Scientist: How does the starting minibinder sit on its target, a bacterial Suppressor of fused domain protein?

Target: MRAVTEDDKKIAKTVLSAFKGGSPVVRNYFNDSHDVSVDILSVVGTPDVDISSYGTIGLSDYPMLECGKKNPTRLELCGAALSSFTLFPNILSEAAFTIIKSSEVWRPGHFLKNIVGHYELESSLRSLYFTTPFFWEEDLHELNLNGKAINWLMCFPISDAELGYLEKYGEAQFENMLEAAGVNVFDTSRSSCV

Starting design: MEKLTKEEIKEKLEELKIEKIRELKALGYSKEEIKEELIDLFKYYNEQNPDIFDIEDDEEFEFFAEMMVDDPNSFELFLYMLGFPPEEN

Structure prediction before any mutation:
Amino acid sequence: MRAVTEDDKKIAKTVLSAFKGGSPVVRNYFNDSHDVSVDILSVVGTPDVDISSYGTIGLSDYPMLECGKKNPTRLELCGAALSSFTLFPNILSEAAFTIIKSSEVWRPGHFLKNIVGHYELESSLRSLYFTTPFFWEEDLHELNLNGKAINWLMCFPISDAELGYLEKYGEAQFENMLEAAGVNVFDTSRSSCV
Amino acid sequence: MEKLTKEEIKEKLEELKIEKIRELKALGYSKEEIKEELIDLFKYYNEQNPDIFDIEDDEEFEFFAEMMVDDPNSFELFLYMLGFPPEEN
Repeated sequence: MRAVTEDDKKIAKTVLSAFKGGSPVVRNYFNDSHDVSVDILSVVGTPDVDISSYGTIGLSDYPMLECGKKNPTRLELCGAALSSFTLFPNILSEAAFTIIKSSEVWRPGHFLKNIVGHYELESSLRSLYFTTPFFWEEDLHELNLNGKAINWLMCFPISDAELGYLEKYGEAQFENMLEAAGVNVFDTSRSSCV
Repeated sequence: MEKLTKEEIKEKLEELKIEKIRELKALGYSKEEIKEELIDLFKYYNEQNPDIFDIEDDEEFEFFAEMMVDDPNSFELFLYMLGFPPEEN
């Protein structure tokens, strides 16, 4: 069980402030080997009554490396999903563990193939997409804590067809297409928009 | 008074939340009045137990009081903000 640090408390306060209401819960999640864990703060009923919001706490303890050199950016993950999509926090924790294990720099436009399908078996949205936290842009600003520059990536499930579009046309075109189609990325029951 | 362990303090805070909030509601206090009473109580505990209650300003006291009013799940986050590890999922 990881200890709760002063950095963890400041991250939790920032995330809770961004989510604006509800009944917050924090739970600890272990990887399969039980040698790494992160905490996940969740709030039911925000931003909408049928949606739950989630944020990781502790991923930012791990530096990311670019060409063997520490990148000054540290990450936490956030996202939201239908409350009935009960394993979304497990998906988010698995994404965090993947980042920790790889030690590679993770950026907007990245994705994890099939990670959603490992947990939500009947979901047609099988992969997880990473982007800037545009929904919480005003609230999830960079935190500078003890020499760490902490930033957020927002995660949401995407379909195989959407992943194909992303791979073919790139991040900018993909996000423009989602916006133009009016996609609610938190609606984890949605159909593929392509 | 003997210095309490972290677990003993957790137990006392759980008793306090159940008993004090119920008492104030039974007396007809509004949510804002209960919040004010909790803020005063947290400030009192912070003065008596500074090693454990590291609450820096009035905004933090208000934040904690709001978490506890009428929401037993927010008590877990309150404990987290005091440095108590969360339960394993």

Colleague: Its third and fourth helices lie against a target helix and the neighbouring sheet. Binder Phe63, Leu77, Tyr80 and Met81 supply much of the packing, while its tail pairs backbone to backbone with target Asn28. All structures and outcomes here are computed, with nothing measured in an assay.

Scientist: Is a mutant with Met67 to Ala and Glu76 to Ser predicted to improve on the start?

Colleague: Yes, and it becomes the current lead. In the third helix, Met67 only grazed target Leu16, whereas alanine nestles against target Ser23 with a backbone hydrogen bond. In the fourth, Ser76 trades a salt bridge with target Arg27 for packing and a hydrogen bond to the backbone of target Val26. Smaller side chains may let the helices settle closer, though neither edit is isolated.

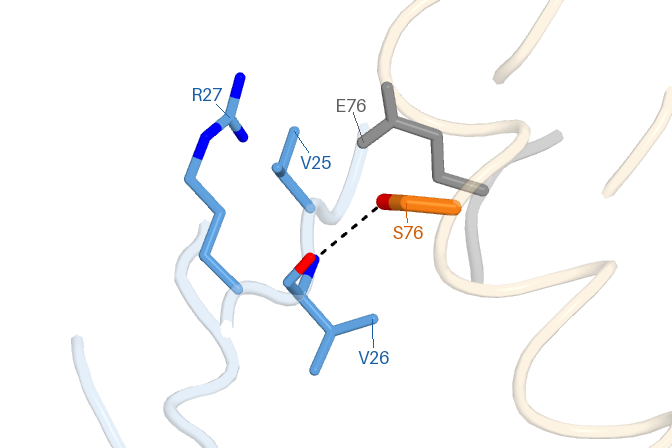
Glu76 to Ser beside target Val25, Val26 and Arg27, with the old side chain gray, the new one orange and target residues blue. Each close-up shows one of several predicted models, with close polar atoms joined by dashes; only those that persist from model to model count as bonds in the text.

Scientist: Does Pro86 to Ala make the modelled association less stable?

Colleague: No, stability is about the same, so the current lead stays. This tail position loses target Asp39 but still rests on target Val26, Arg27 and Asn28. The proline ring seems dispensable.

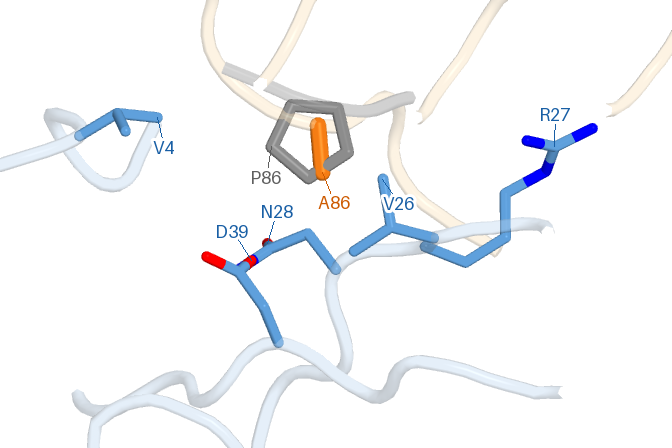
Pro86 to Ala near target Val26, Arg27, Asn28 and Asp39.

Scientist: Is Glu33 to Gln expected to reinforce the interaction?

Colleague: No, it likely leaves it as is, and we keep Glu33. Neither side chain makes lasting target contact from the second helix.

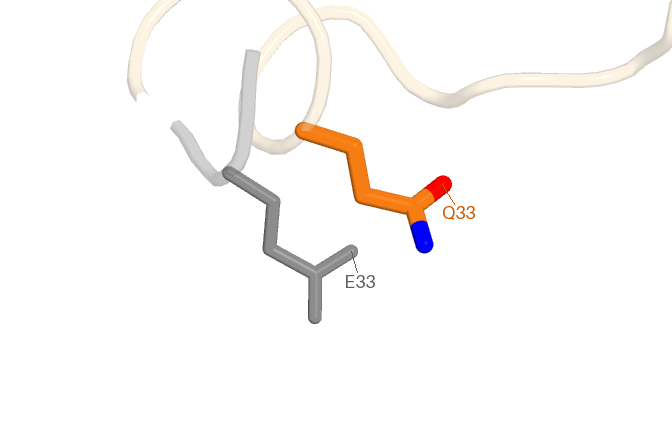
Glu33 to Gln, with no target residue close enough to draw.

Scientist: True or false: Tyr80 to His with Pro85 to Phe would favor predicted binding.

Colleague: False; the pair strongly disfavors it and is dropped. Tyr80 packed among target Val4, Ala12, Val26 and Ile57 and hydrogen-bonded to target Asp39, while Pro85 touched target Met1 and Val4. The mutant cannot be placed reliably. Histidine may be too polar for that patch, or phenylalanine too bulky for the tail.

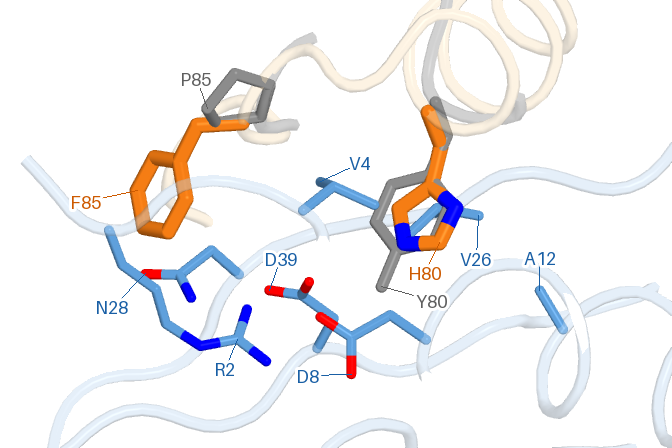
Tyr80 to His and Pro85 to Phe near target Val4, Ala12, Val26 and Asp39.

Scientist: Do Asp54 to Ser and Phe63 to Leu undermine the current lead's predicted binding?

Colleague: Yes, so neither is kept. Serine relieves a like-charge approach to target Glu6 and hydrogen-bonds to target Lys9. But Leu63 holds only target Leu16, where phenylalanine also reached Pro24, and binder Ala67 and Ser74 lose target Ser23. The lost packing plausibly outweighs the polar gains.

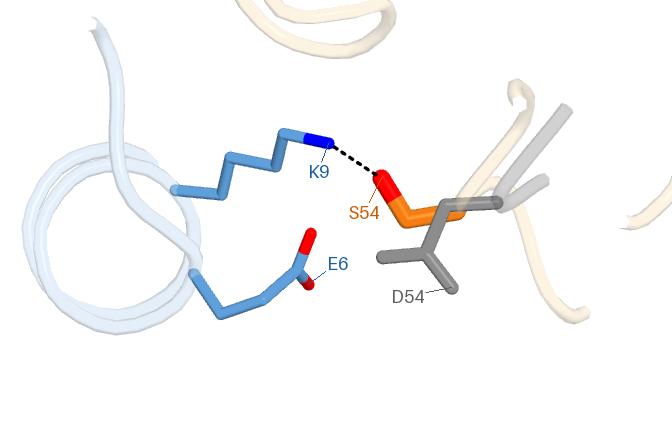
Asp54 to Ser near target Glu6 and Lys9.

Scientist: Is Glu88 to Pro predicted to be an improvement?

Colleague: No, it is roughly equal, and the current lead stands. Glutamate lay against target Phe30 and hydrogen-bonded to His34; proline touches target Met1 instead. This part of the tail apparently tolerates either arrangement.

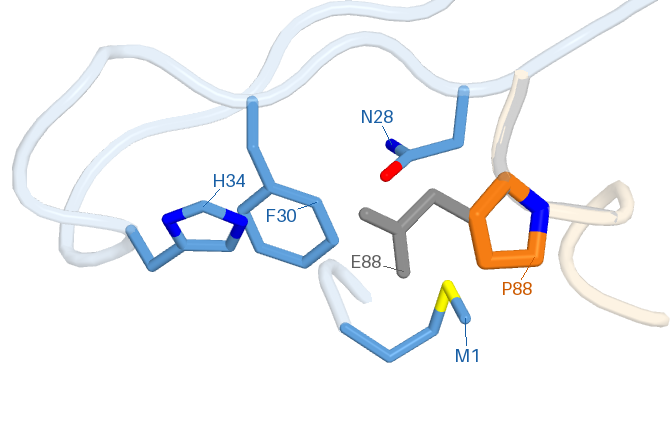
Glu88 to Pro near target Met1, Phe30 and His34.

Scientist: Do Glu60 to Lys and Phe63 to Gln destabilize the modelled complex?

Colleague: Yes, it becomes less stable, so both are discarded. Lys60 gives up the salt bridge with target Lys13 and just brushes target Ser17. Polar Gln63 abandons target Leu16 and Pro24. Either loss on the third helix could account for it.

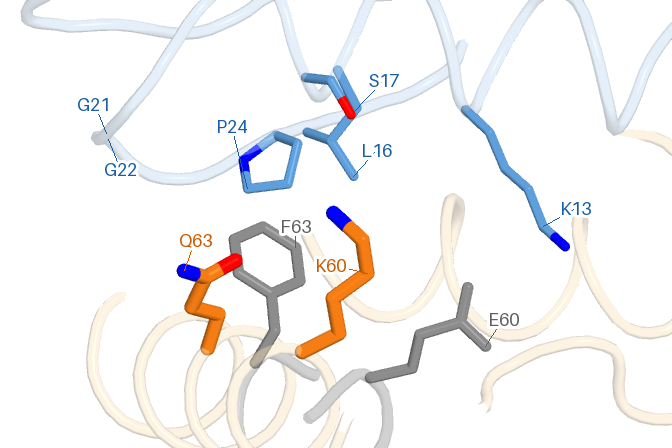
Phe63 to Gln and Glu60 to Lys near target Lys13, Leu16, Ser17 and Pro24.

Scientist: Are Tyr80 to Arg and Leu82 to Arg expected to reinforce the interaction?

Colleague: No, they likely undermine it severely, and we keep neither. No dependable pose emerges. One arginine replaces a ring in largely nonpolar surroundings, and the other a leucine that skimmed target Lys9. Burying a charge and approaching a like charge could both be costly.

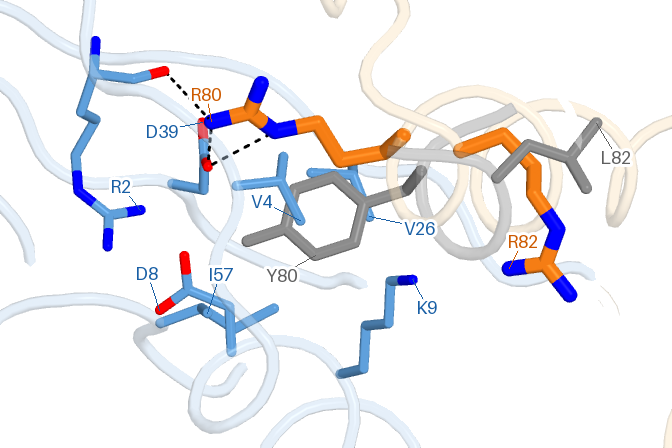
Tyr80 to Arg and Leu82 to Arg near target Val4, Lys9, Val26 and Asp39.

Scientist: True or false: Leu82 to Gln alone would favor predicted binding.

Colleague: True, and this mutant becomes the current lead. Both side chains only skim target Lys9, so the direct contacts explain little. Binder Asp54 no longer sits near target Glu6, which may help, and a neutral polar residue may suit this edge of the fourth helix.

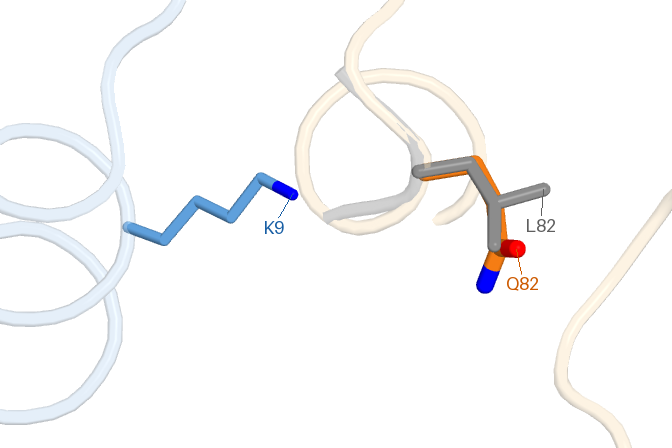
Leu82 to Gln beside target Lys9.

Scientist: Do Tyr80 to Asp and Pro86 to Val undermine what the current lead does well?

Colleague: Yes, the predicted setback is large, and both are dropped. The binding arrangement becomes uncertain. Aspartate would replace the packed ring with a negative charge near target Asp8 and Asp39, a plausible cause, though branched Val86 might also fit poorly against the target strand.

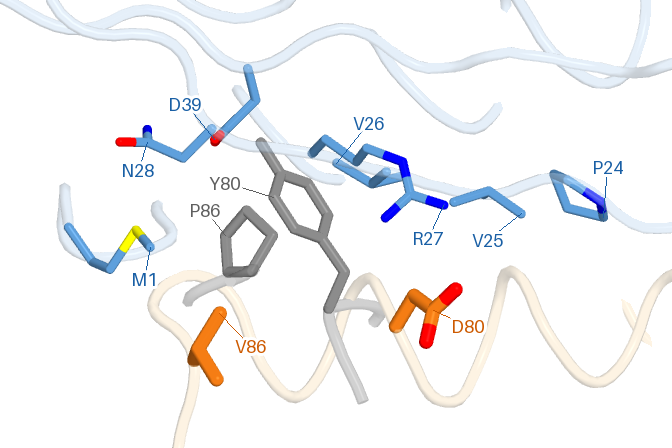
Tyr80 to Asp and Pro86 to Val near target Val26, Arg27, Asn28 and Asp39.

Scientist: Is the mutant with Asn73 to Glu, Tyr80 to Val and Pro86 to Ala a predicted improvement?

Colleague: Yes, and all three carry forward in the current lead. Glu73 keeps its packing on target Val25 and adds a salt bridge to target Arg27, which binder Ser76 now hydrogen-bonds too. Val80 covers less than tyrosine but retains target Val4 and Val26, suggesting that nonpolar character matters more than size. Ala86, neutral alone earlier, rests on target Val26 and Arg27. The credit cannot be divided.

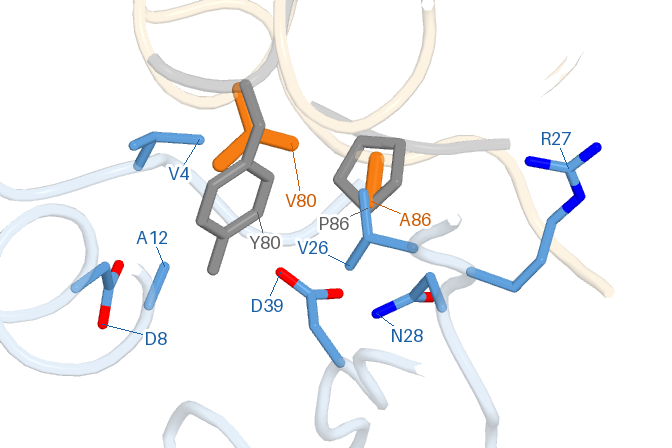
Tyr80 to Val and Pro86 to Ala near target Val4, Val26, Arg27 and Asp39.

Scientist: Do Asp54 to Lys, Asp70 to Gln and Glu88 to Pro make the modelled association less stable?

Colleague: Yes, so the current lead is unchanged. Position 54 has no stable contact either way. Gln70 hydrogen-bonds to target Ser23, which aspartate only grazed, but binder Ala67 stops packing there. Pro88 gives up target Phe30 and His34, and binder Asn89 slips off target Arg27. These losses may add up.

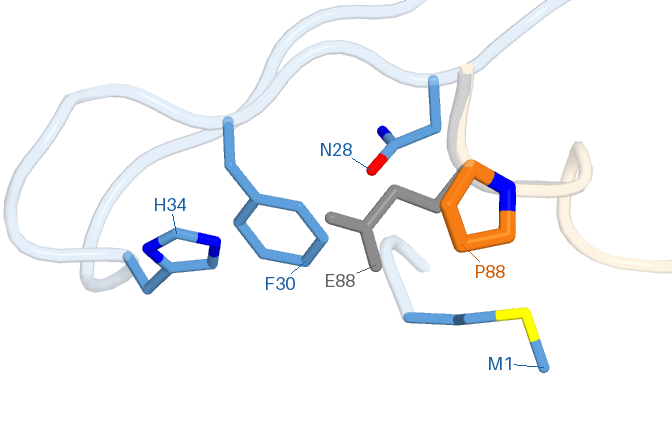
Glu88 to Pro among target Met1, Asn28, Phe30 and His34.

Scientist: Are Lys3 to Asn and Glu47 to Lys expected to reinforce the interaction?

Colleague: No, they likely leave it as is, and neither is adopted. These positions, near the binder's start and in its second helix, make no persistent target contact before or after.

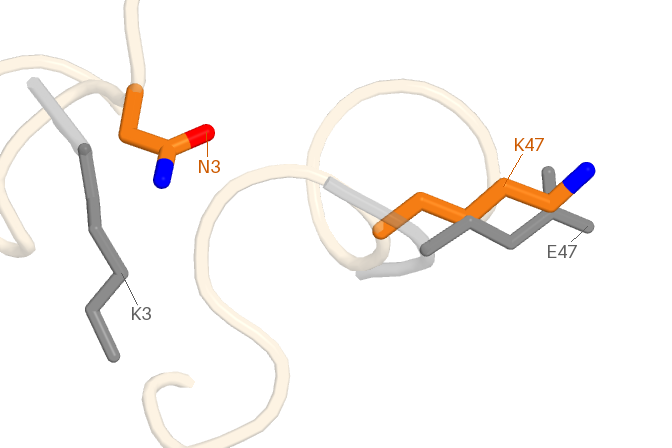
Lys3 to Asn and Glu47 to Lys, with the old binder laid onto the new pose and no target residue close enough to draw.

Scientist: True or false: Glu59 to Ala with Asp70 to Gln would favor predicted binding.

Colleague: False; the pair disfavors it and is set aside. Position 59 stays out of steady contact. Gln70 again hydrogen-bonds to target Ser23, while binder Ala67 loses both its packing and its backbone bond there. The new bond may come at the expense of a closer fit.

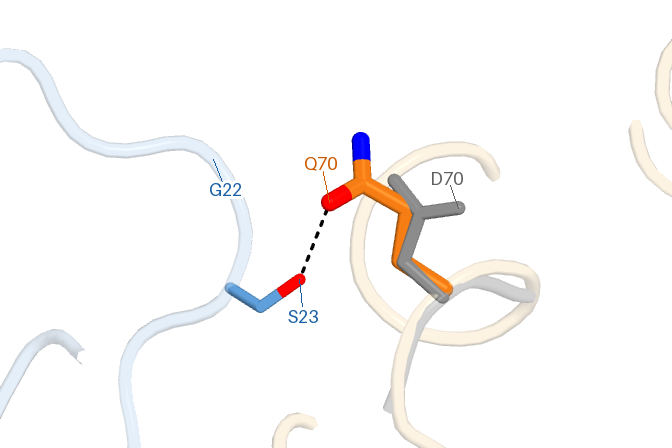
Asp70 to Gln beside target Gly22 and Ser23.

Scientist: Do Glu59 to Ala and Met81 to Ile undermine the current lead's predicted binding?

Colleague: Yes, and we keep neither. Ile81 retains the backbone bond to target Lys9 and the packing on Lys13, but no longer packs on Lys9, and new contacts elsewhere don't compensate. Flexible methionine may fit those lysine stems better. Still, Ala59 appears in both this setback and the previous one, so an indirect effect is possible.

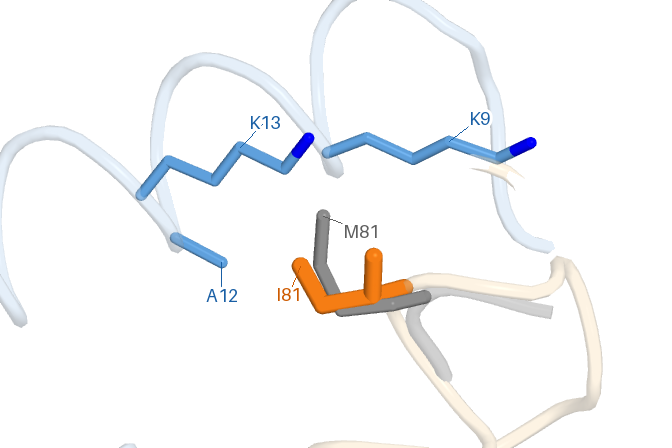
Met81 to Ile near target Lys9, Ala12 and Lys13.

Scientist: Is Ala67 to Met with Glu88 to Pro predicted to be an improvement?

Colleague: No, it is a step backward, and the current lead stays. Met67 keeps the backbone bond to target Ser23 but packs on target Pro24, which binder Phe63 loses. Pro88 swaps target Phe30 and His34 for Met1. That edit was neutral on an earlier lead, so crowding by methionine is the likelier explanation.

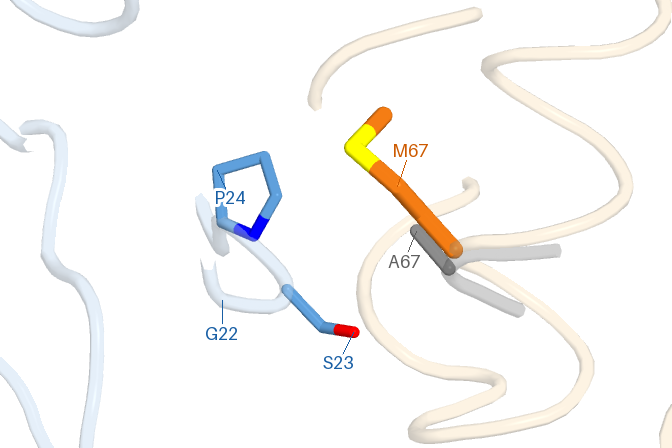
Ala67 to Met near target Gly22, Ser23 and Pro24.

Scientist: Do Phe84 to Tyr, Ala86 to Glu and Asn89 to Met destabilize the modelled complex?

Colleague: Yes, greatly, so all are dropped, and no trustworthy pose remains. Phe84 only brushed target Val4, but Ala86 sat against target Val26 and Arg27, and Asn89 hydrogen-bonded to target Asn28 and Tyr29. A charge at 86, or losing the amide at 89, could unseat the tail.

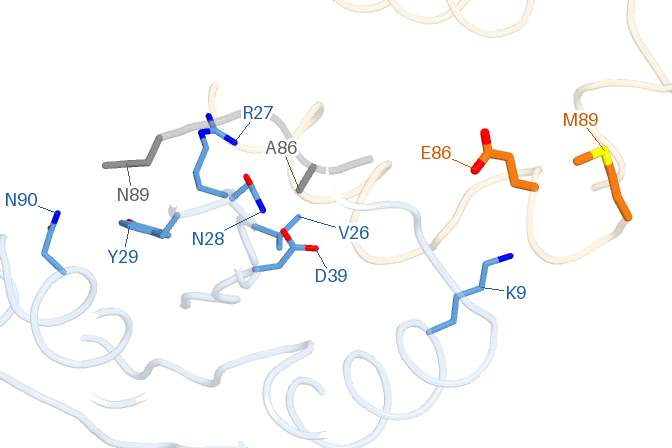
Ala86 to Glu and Asn89 to Met, laid onto the earlier design's pose near target Val26, Arg27, Asn28, Tyr29 and Asp39.

Scientist: Which design comes out best overall?

Colleague: The one combining Met67 to Ala, Asn73 to Glu, Glu76 to Ser, Tyr80 to Val, Leu82 to Gln and Pro86 to Ala. It is predicted to bind far better than the start, with a confidently modelled interface.

Final design: MEKLTKEEIKEKLEELKIEKIRELKALGYSKEEIKEELIDLFKYYNEQNPDIFDIEDDEEFEFFAEAMVDDPESFSLFLVMQGFPAEEN

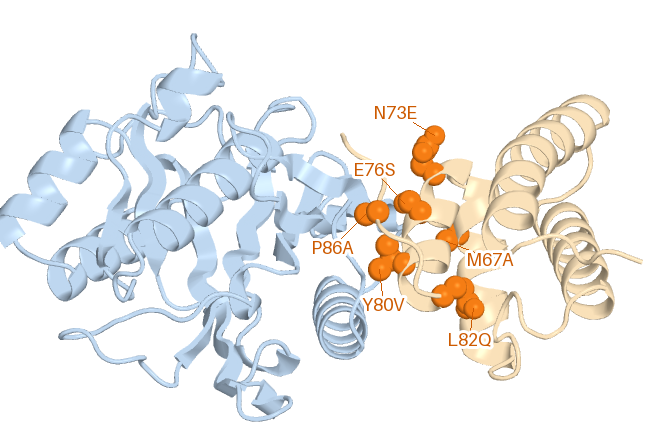
The whole final complex, with the target pale blue, the binder pale orange and side chains that differ from the start as orange spheres.

Scientist: What does this target want from a binder?

Colleague: The predictions favor nonpolar packing bordered by matched charges. Binder Phe63 spans target Leu16 and Pro24, Leu77 and Val80 meet target Val26, and Met81 lies along target Lys9 and Lys13. Small residues at binder positions 67, 74 and 76 suit a close approach to target Ser23 through Val26. Acidic side chains at 60 and 73 pair with target Lys13 and Arg27, and neutral, polar glutamine suits 82. The tail, with alanine or proline at 86 and asparagine at 89, follows the target strand around Asn28.

They disfavor designs with histidine or a charge at 80, a smaller residue at 63, bulk at 67 or glutamine at 70. Those edits all came with others, so each warning is an inference.